# Substitutions in a nanobody against a Bartonella phage related protein

Target, a phage related protein from Bartonella (possibly a single domain of it): MIDYFFFPEKITQQAPVEFAIPVFDLRVYCKEISASVVPDMKKEVYQHCFNLESEAYFAIREMWDRLSDSAKKRCLTMVRPGDGNYFLLRDCFLNEQENKKGKIRNYF

Starting nanobody (VHH): QVQLVESGGGLVQAGGSLRLSCAASGFTSGILYAAWYRQAPGKEREWVAAIIYFNGKTKYADSVKGRFTISRDNAKNTVYLQMNSLKPEDTAVYYCYVAFGGPYWGQGTQVTVSA

Backbone model:
């Protein structure tokens, strides 16, 4: 590239933004979720949390390549590390797809 | 943003009934667990009732068994506490607790039971 005004900006503007499915620690998250659950229910809530997160992760994997870059950017920005989980991320992506049909707003 | 809105508190005569509501907004689904706690003046906050949201399993503190019922409405993301046969000892601020994306607490609703 000879022209620095065109080469850097055009390459940056034309280069696709690479997004990756976040890596969340489900054990840490589900322990936090279940921490204030009454003792008799902690294990069941923890296990259901883990199952929901696992199912959400696989659902995100299945839809990932069909999601637009704008949907990925918006949802990944709204679900920050430490505050996010796969269930909320999946719900954001599903809401993005349903907005073309006038569906219910997302959590964020 | 996630918001919890509690309602249904008030003044009631002993033997009366109240129904508390806790409406969760800012998400469409995914509540794992909900509970009601209460705190009387000068006392520690105590657990009252809990529900596992997805299957409806419930548990109650001994002091309210047979009088209080926790329930949920899956369509509305709402948790209820039906309080029957109220006693002056039930006077407290009642707090909703919801486990989803993190722990969330309501601001509390006053229940006052007069003799």
């Amino acid at each position: 590239m000879i022209d620095y005004f065109f080469f850097p900006e055009k390459i940056t503007q034309q280069a696709p933004v690479e997004f990756a499915i976040p890596v969340f620690d489900l054990r840490v998250y589900c322990k936090e979720i279940s921490a204030s659950v009454v003792p008799d229910m902690k294990k069941e809530v923890y296990q259901h949390c883990f199952n929901l997160e696992s199912e959400a992760y696989f659902a995100i994997r299945e839809m990932w390549d069909r999601l637009s870059d704008s949907a990925k950017k918006r949802c990944l920005t709204m679900v920050r590390p430490g505050d996010g989980n796969y269930f909320l991320l999946r719900d954001c992506f599903l809401n993005e797809q349903e907005n073309k049909k006038g569906k219910i707003r997302n959590y964020f | 943003q996630v918001q919890l809105v509690e309602s249904g508190g008030g003044l009631v005569q002993a033997g009366g009934s109240l129904r508390l509501s806790c409406a969760a907004s800012g998400f469409t689904s995914g509540i794992l667990y909900a509970a009601w706690y209460r705190q009387a003046p000068g006392k520690e906050r105590e657990w009252v009732a809990a529900i596992i949201y997805f299957n409806g399993k419930t548990k109650y503190a001994d002091s309210v068994k047979g009088r209080f019922t926790i329930s949920r409405d899956n369509a509305k993301n709402t948790v209820y506490l039906q309080m029957n046969s109220l006693k002056p000892e039930d006077t407290a601020v009642y707090y909703c607790y919801v486990a989803f994306g993190g722990p969330y607490w309501g601001q509390g609703t006053q229940v006052t039971v007069s003799a």

The site is mostly helical. Target Y29, I33, D40, M41, E44, V45, H48, C49, L52, F87, L88 and D91 lie in helices, and S36, V37, V38 and N85 lie in loops. Numbering runs sequentially along each chain and follows no antibody scheme. All structures here are models, so every effect on binding is a prediction rather than a measurement.

At the start, the binder's CDR1 lies against the target from V37 to L52 and also reaches D91. CDR2 faces target D40, M41, E44 and H48, while CDR3 meets target Y29, S36, F87 and L88. Framework residues Y37 and W47 touch target S36 and V38, respectively.

Each variant is made from the incumbent, the best design so far, and compared with it. Substitutions always refer to the binder.

## Variant 1: T28V, K57P, F100R, G102S

T28 in CDR1 hydrogen-bonds to target D91, and K57 in CDR2 forms a salt bridge with target E44. In CDR3, F100 rests on target F87 and L88, and G102 grazes target Y29 and I33.

The predicted effect is strongly negative, and no reliable pose emerges. Losing a hydroxyl and a charge partner while placing arginine by a hydrophobic patch could all contribute. The starting design stays.

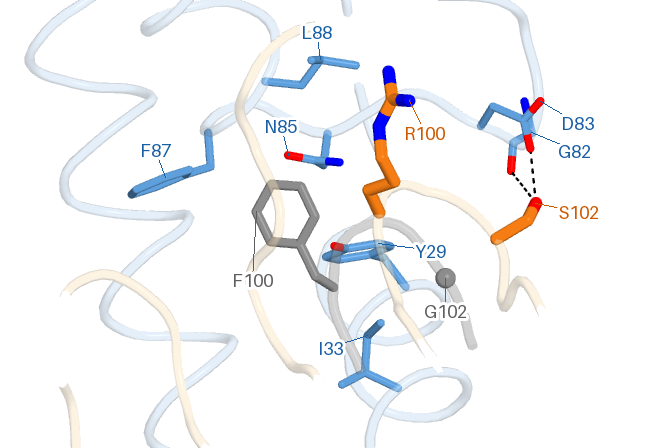
F100R and G102S near target Y29, I33, F87 and L88, with old side chains gray, new ones orange and target residues blue. Each close-up shows one of several predicted models, with close polar atoms joined by dashes; only those that persist from model to model count as bonds in the text.

## Variant 2: G101H

G101 in CDR3 has no side chain and hydrogen-bonds to target Y29 through its backbone.

The predicted effect is positive, and this becomes the incumbent. H101 hydrogen-bonds to target Y29 and N85 and packs against N85, F87 and L88. A flat ring with polar nitrogens plausibly suits this mixed polar and hydrophobic patch. Binder F100, formerly on that patch, now only brushes target I33.

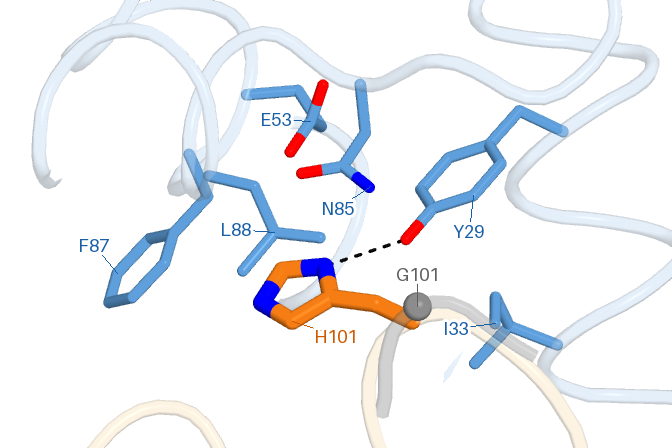
G101H with target Y29, N85, F87 and L88.

## Variant 3: A50H

A50 in CDR2 makes glancing contact with target V38 and M41.

Histidine has a strongly negative predicted effect and is dropped. The complex cannot be modelled with confidence, perhaps because a ring needs more room than this position offers.

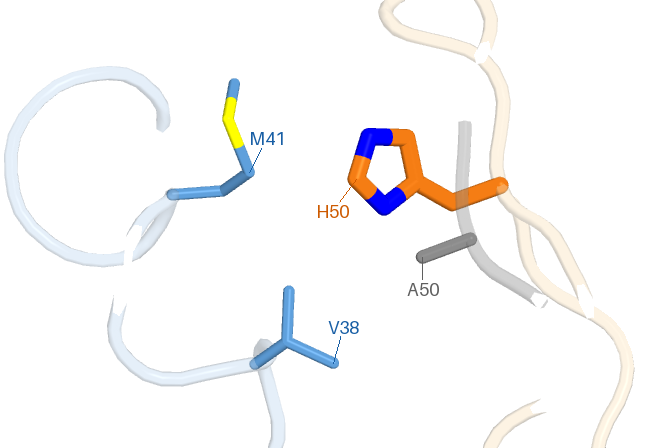
A50H beside target V38 and M41.

## Variant 4: F27L, S29Y, I52F, F54L

In CDR1, F27 has no stable target contact and S29 skims target F87. In CDR2, I52 sits against target M41, E44 and V45, and F54 against target E44 and H48.

Together these have a strongly negative predicted effect, leaving the pose uncertain and the incumbent in place. Reshaping both CDR2 side chains may spoil their fit to the helix, but no single cause is isolated.

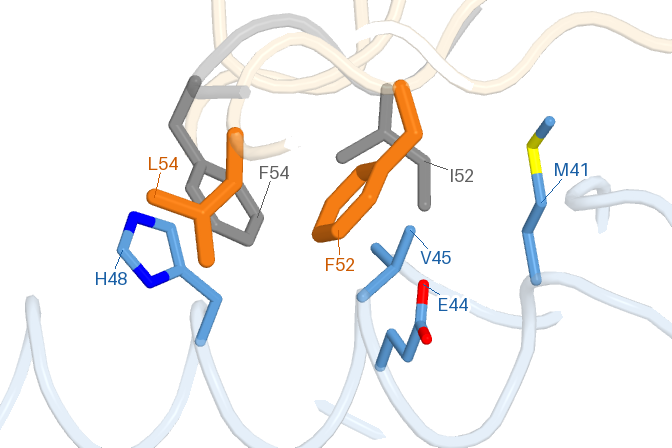
I52F and F54L against target M41, E44, V45 and H48.

## Variant 5: N55G

N55 in CDR2 donates a hydrogen bond to target E44.

The predicted effect is negative, so asparagine stays. Glycine makes no lasting contact with the target. The missing amide is the likely cost, and a more flexible loop may add to it.

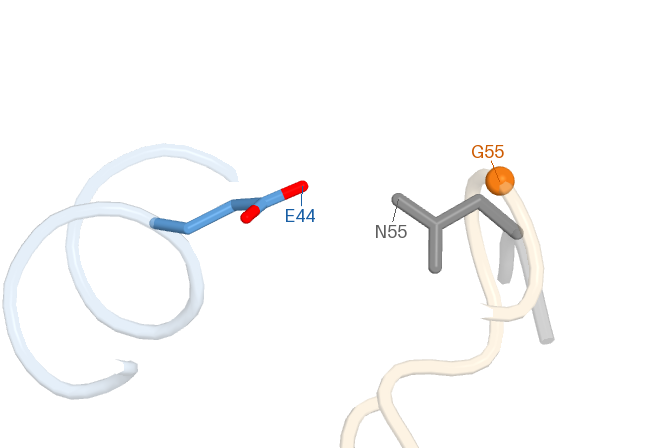
N55G next to target E44.

## Variant 6: S29G, I52L, F100L, H101S

Binder S29 and F100 lightly touch target F87 and I33, respectively, and I52 covers target M41, E44 and V45. H101 engages target Y29, N85, F87 and L88.

The set is rejected with a strongly negative predicted effect and no dependable pose. Serine is probably too small to replace the histidine ring, although the other substitutions confound that reading.

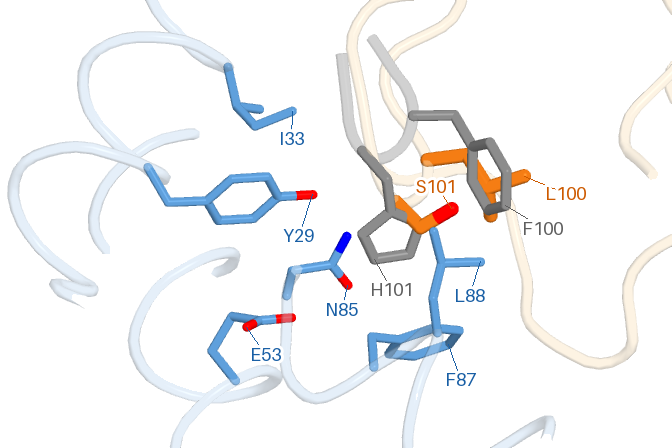
H101S and F100L near target Y29, I33, N85, F87 and L88.

## Variant 7: I52N

I52 presents a branched hydrocarbon side chain to target M41, E44 and V45.

For asparagine the predicted effect is negative, and isoleucine is kept. N52 still packs on target M41 and gains a hydrogen bond to E44, while binder A50 closes on M41. However, packing on target V45 and the salt bridge from binder K57 to E44 disappear. The new bond apparently does not repay those losses.

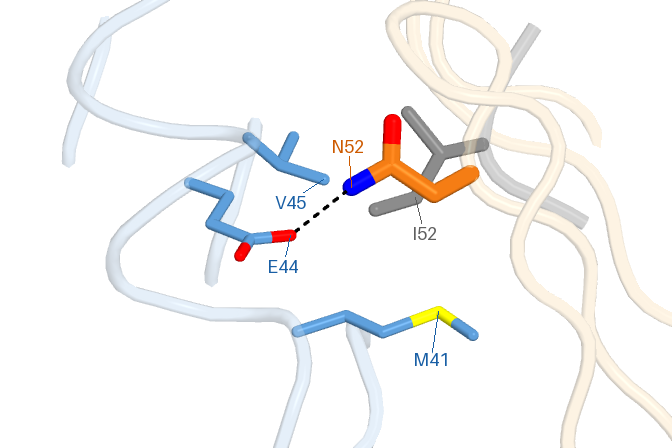
I52N with target M41, E44 and V45.

## Variant 8: G30F, L32P, I52V, F100N

In CDR1, G30 grazes target F87 and L32 lies on target H48 and C49. I52 contacts target M41, E44 and V45, and F100 is at the edge of target I33.

No convincing pose results, and the predicted effect is strongly negative. Replacing glycine and introducing proline could both distort CDR1, though neither is tested alone. The incumbent stands.

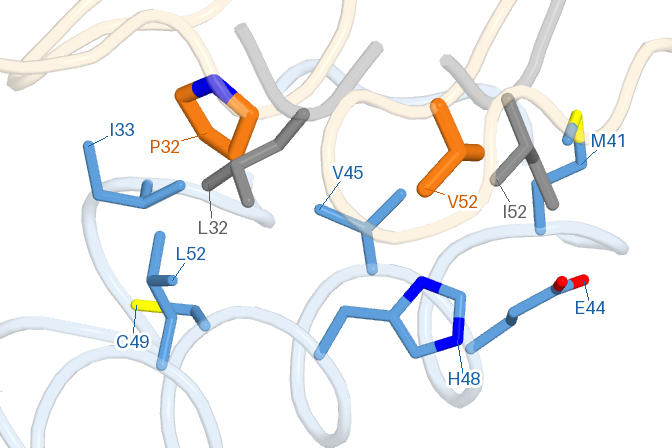
L32P and I52V near target M41, E44, V45, H48 and C49.

## Variant 9: A50S

The methyl group of binder A50 just reaches target V38 and M41.

The predicted effect is essentially neutral, so alanine remains. S50 packs on target M41. Since serine is tolerated and histidine is not, size seems to matter more than polarity here.

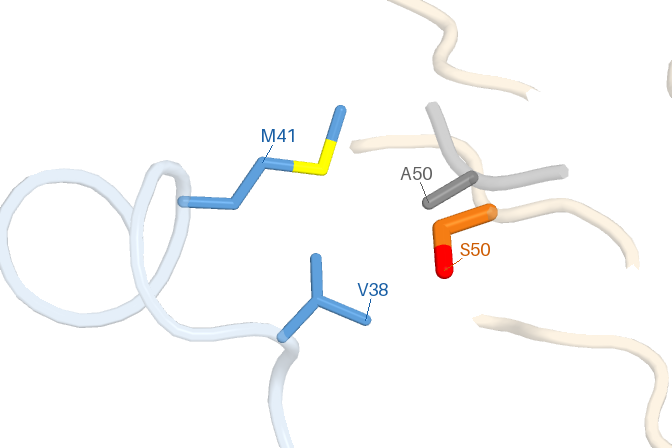
A50S beside target V38 and M41.

## Variant 10: Y33V

Y33 in CDR1 packs against target V37, M41 and V45 and hydrogen-bonds to the backbone of target V38.

Valine is discarded: its predicted effect is strongly negative, with no trustworthy pose. It has neither the reach of the ring nor a hydroxyl, which suggests that tyrosine anchors the binder through packing, hydrogen bonding or both.

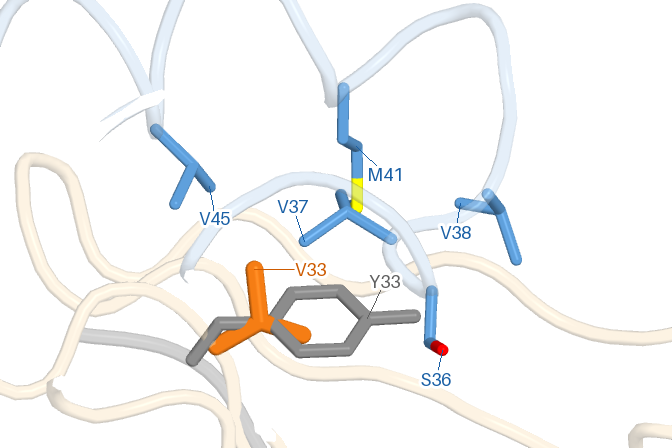
Y33V, with the variant overlaid on the earlier design's pose, near target V37, V38, M41 and V45.

## Variant 11: A50M, I52W, K59H, H101T

A50 and I52 both border target M41. K59, also in CDR2, lies along target D40 and M41 and forms a salt bridge with D40. H101 occupies the patch around target N85.

The combined predicted effect is strongly negative, and the binder cannot be placed reliably. Crowding near target M41, a weakened charge pair and loss of the ring at binder position 101 are all possible causes. Nothing is kept.

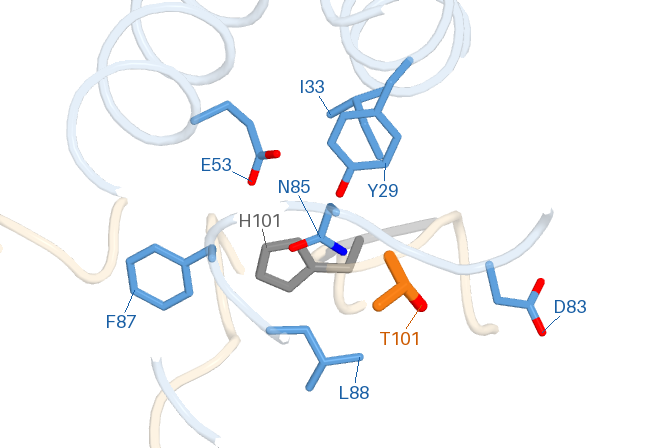
H101T with target Y29, N85, F87 and L88.

## Variant 12: I52L, N55S, F100V, H101D

I52 packs against target M41, E44 and V45, and N55 hydrogen-bonds to E44. F100 brushes target I33, while H101 bonds to target Y29 and N85 and rests on F87 and L88.

The incumbent holds, as the predicted effect is strongly negative and the pose unresolved. Aspartate may be unwelcome beside hydrophobic residues, and serine may fall short of target E44.

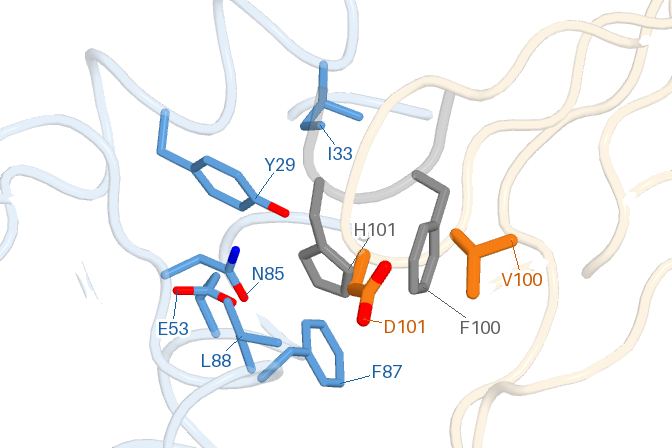
H101D and F100V near target Y29, I33, N85, F87 and L88.

## Variant 13: I52W, F54L, N55I

All of these CDR2 residues contact target E44, N55 through a hydrogen bond. I52 also meets target M41 and V45, and F54 meets target H48.

This set has a strongly negative predicted effect and is dropped without a credible pose. Tryptophan may be too bulky, and an isoleucine side chain cannot hydrogen-bond to a carboxylate, but their effects are inseparable.

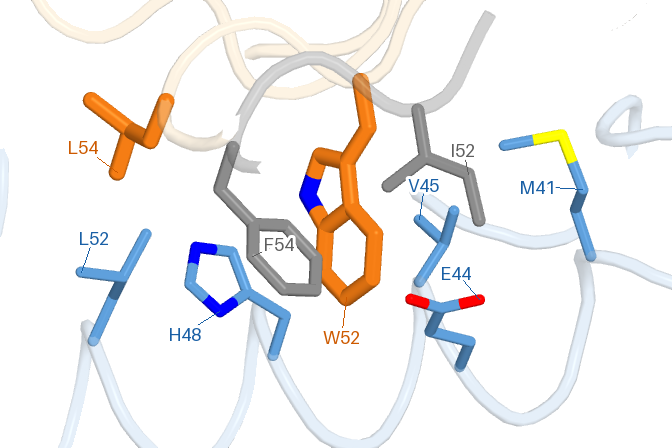
I52W and F54L against target M41, E44, V45 and H48.

## Variant 14: A50V

Binder A50 sits at the margin of target V38 and M41.

With valine, the predicted effect is strongly negative and no pose is well supported. Alanine stays. Even a modest branched side chain appears too large, consistent with the histidine and serine results.

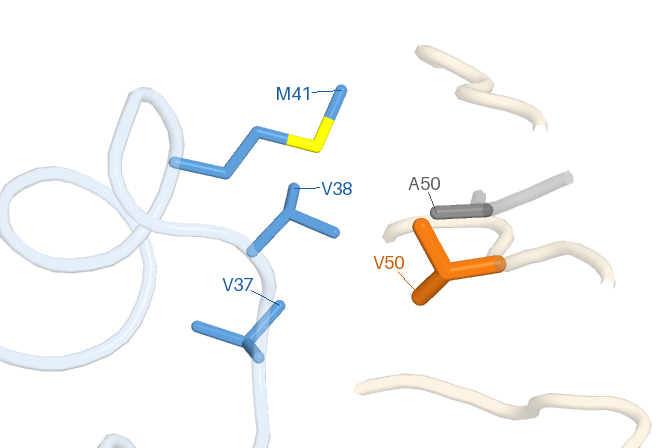
A50V beside target V37, V38 and M41.

## Variant 15: I52L, Y97F, A99V, F100T

I52 lies on target M41, E44 and V45. In CDR3, Y97 packs against target S36, while A99 and F100 only skim target I33.

Here the predicted effect is positive, and all four substitutions enter the incumbent. L52 keeps target M41 and E44 but loses V45, F97 stays on target S36, and T100 remains marginal. V99 now packs on target I33, and binder S29 settles onto target F87.

Better hydrophobic contact with target I33 is a plausible explanation, but no substitution can be credited alone. I52L also appears in variants 6 and 12, so their outcomes probably reflect its companions.

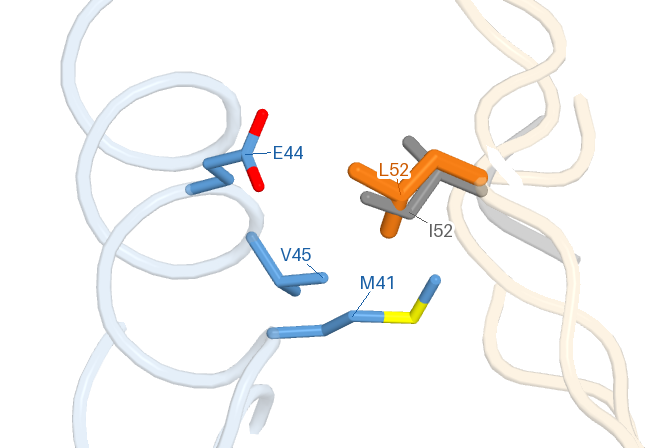
I52L with target M41, E44 and V45.

## Variant 16: Y33I, F54N, K57V, K59R

Binder Y33 engages target V37, V38, M41 and V45, and F54 rests on target E44 and H48. K57 and K59 form salt bridges with target E44 and D40, respectively.

The predicted effect is strongly negative, with no settled pose, and the set is rejected. Losing Y33 might suffice, given variant 10, although another ring and a positive charge go with it.

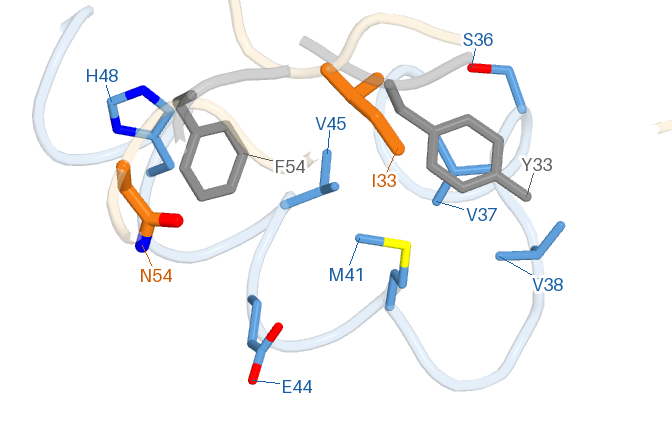
Y33I and F54N near target V37, V38, M41, E44, V45 and H48.

## Variant 17: L52Y

Binder L52 packs against target M41 and E44.

Tyrosine has a strongly negative predicted effect, so leucine stays. Y52 nevertheless packs on target M41, E44 and V45 and hydrogen-bonds to H48 and the E44 backbone. Binder Y37 gains a bond to the target S36 backbone and binder A50 packs on target V38, while binder F54 loses its packing on E44.

These contacts do not explain so large a drop. The ring may strain the surrounding fit, and a richer contact set need not mean a better design.

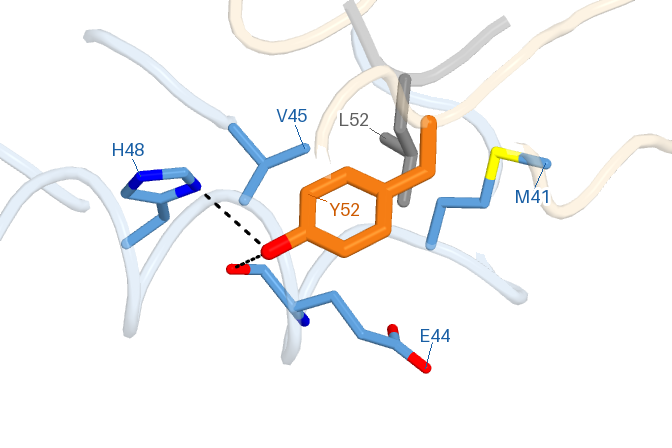
L52Y against target M41, E44, V45 and H48.

## Variant 18: S29D, I31R, P103S

Binder S29 packs on target F87. Neither I31 in CDR1 nor P103 in CDR3 touches the target consistently.

The predicted effect is positive, making this the incumbent. D29 only grazes target F87, and R31 and S103 make no steady contact with the target. The contacts leave the gain unexplained. An indirect change in loop shape or surface charge is possible.

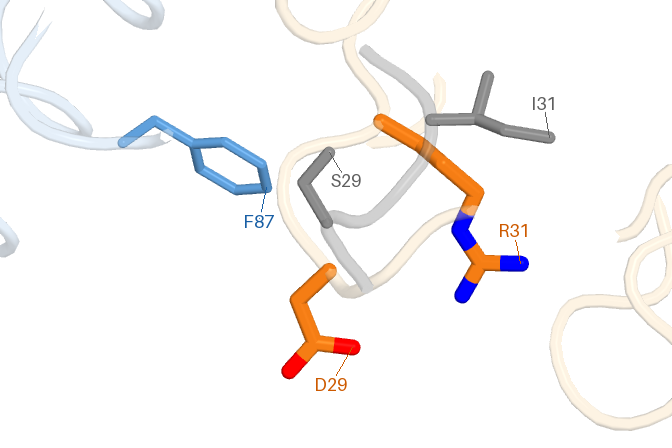
S29D and I31R near target F87, with the old binder overlaid on the new pose.

## Variant 19: L32T

L32 in CDR1 lies against target V45, H48 and C49.

Threonine's predicted effect is negative, and leucine is retained. T32 keeps target V45 and H48 but loses C49, while binder F27 gains packing on target Y107. The shorter, more polar side chain probably covers this largely hydrophobic helix face less well.

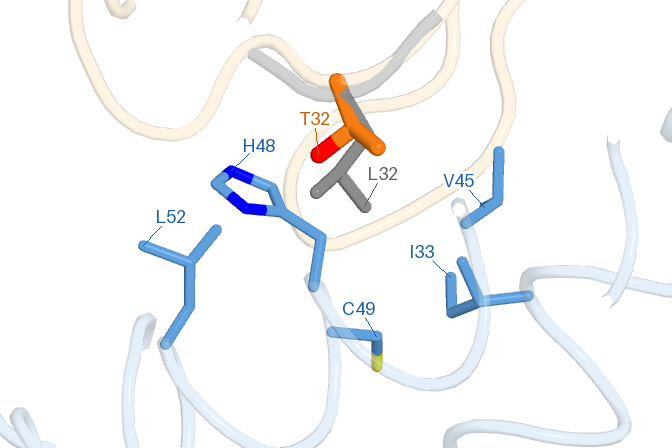
L32T with target V45, H48 and C49.

## The final design

The best design is variant 18, carrying S29D, I31R, I52L, Y97F, A99V, F100T, G101H and P103S. Its predicted effect relative to the start is strongly positive, though the modelled interface is only moderately confident.

Final sequence: QVQLVESGGGLVQAGGSLRLSCAASGFTDGRLYAAWYRQAPGKEREWVAAILYFNGKTKYADSVKGRFTISRDNAKNTVYLQMNSLKPEDTAVYYCFVVTHGSYWGQGTQVTVSA

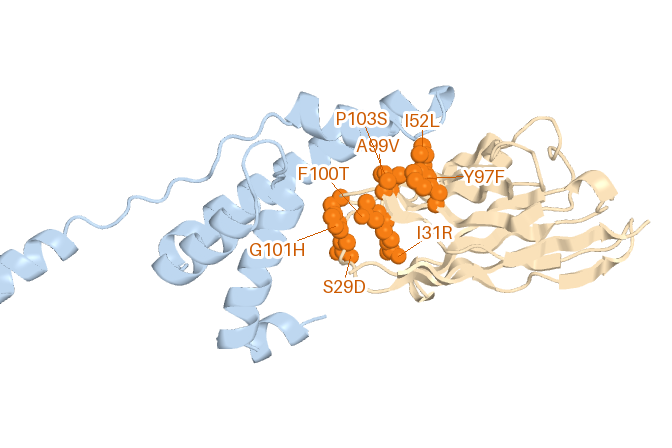
The whole final complex, with the target pale blue, the binder pale orange and side chains that differ from the start as orange spheres.

## What this target wants from a binder

The predictions favor hydrophobic coverage of the target from V37 to C49. Binder Y33 supplies a ring and a hydrogen bond to the V38 backbone, L32 reaches C49, W47 rests on V38 and F54 on E44 and H48. Binder position 52 suits leucine or isoleucine, and position 50 suits alanine or serine.

The target's acidic residues are met by hydrogen-bond donors and positive charges: binder N55 and K57 at E44, and K59 at D40. Only N55 is tested alone.

In CDR3, histidine is favored over glycine at position 101. In the final model it packs on target L88 and bonds to target Y29 through its backbone. Binder V99 on target I33 and F97 on target S36 are supported only as part of a group.

The predictions argue against shortening binder L32 or Y33, removing the N55 amide, putting anything larger than serine at position 50, or placing asparagine or tyrosine at position 52, even where new hydrogen bonds appear.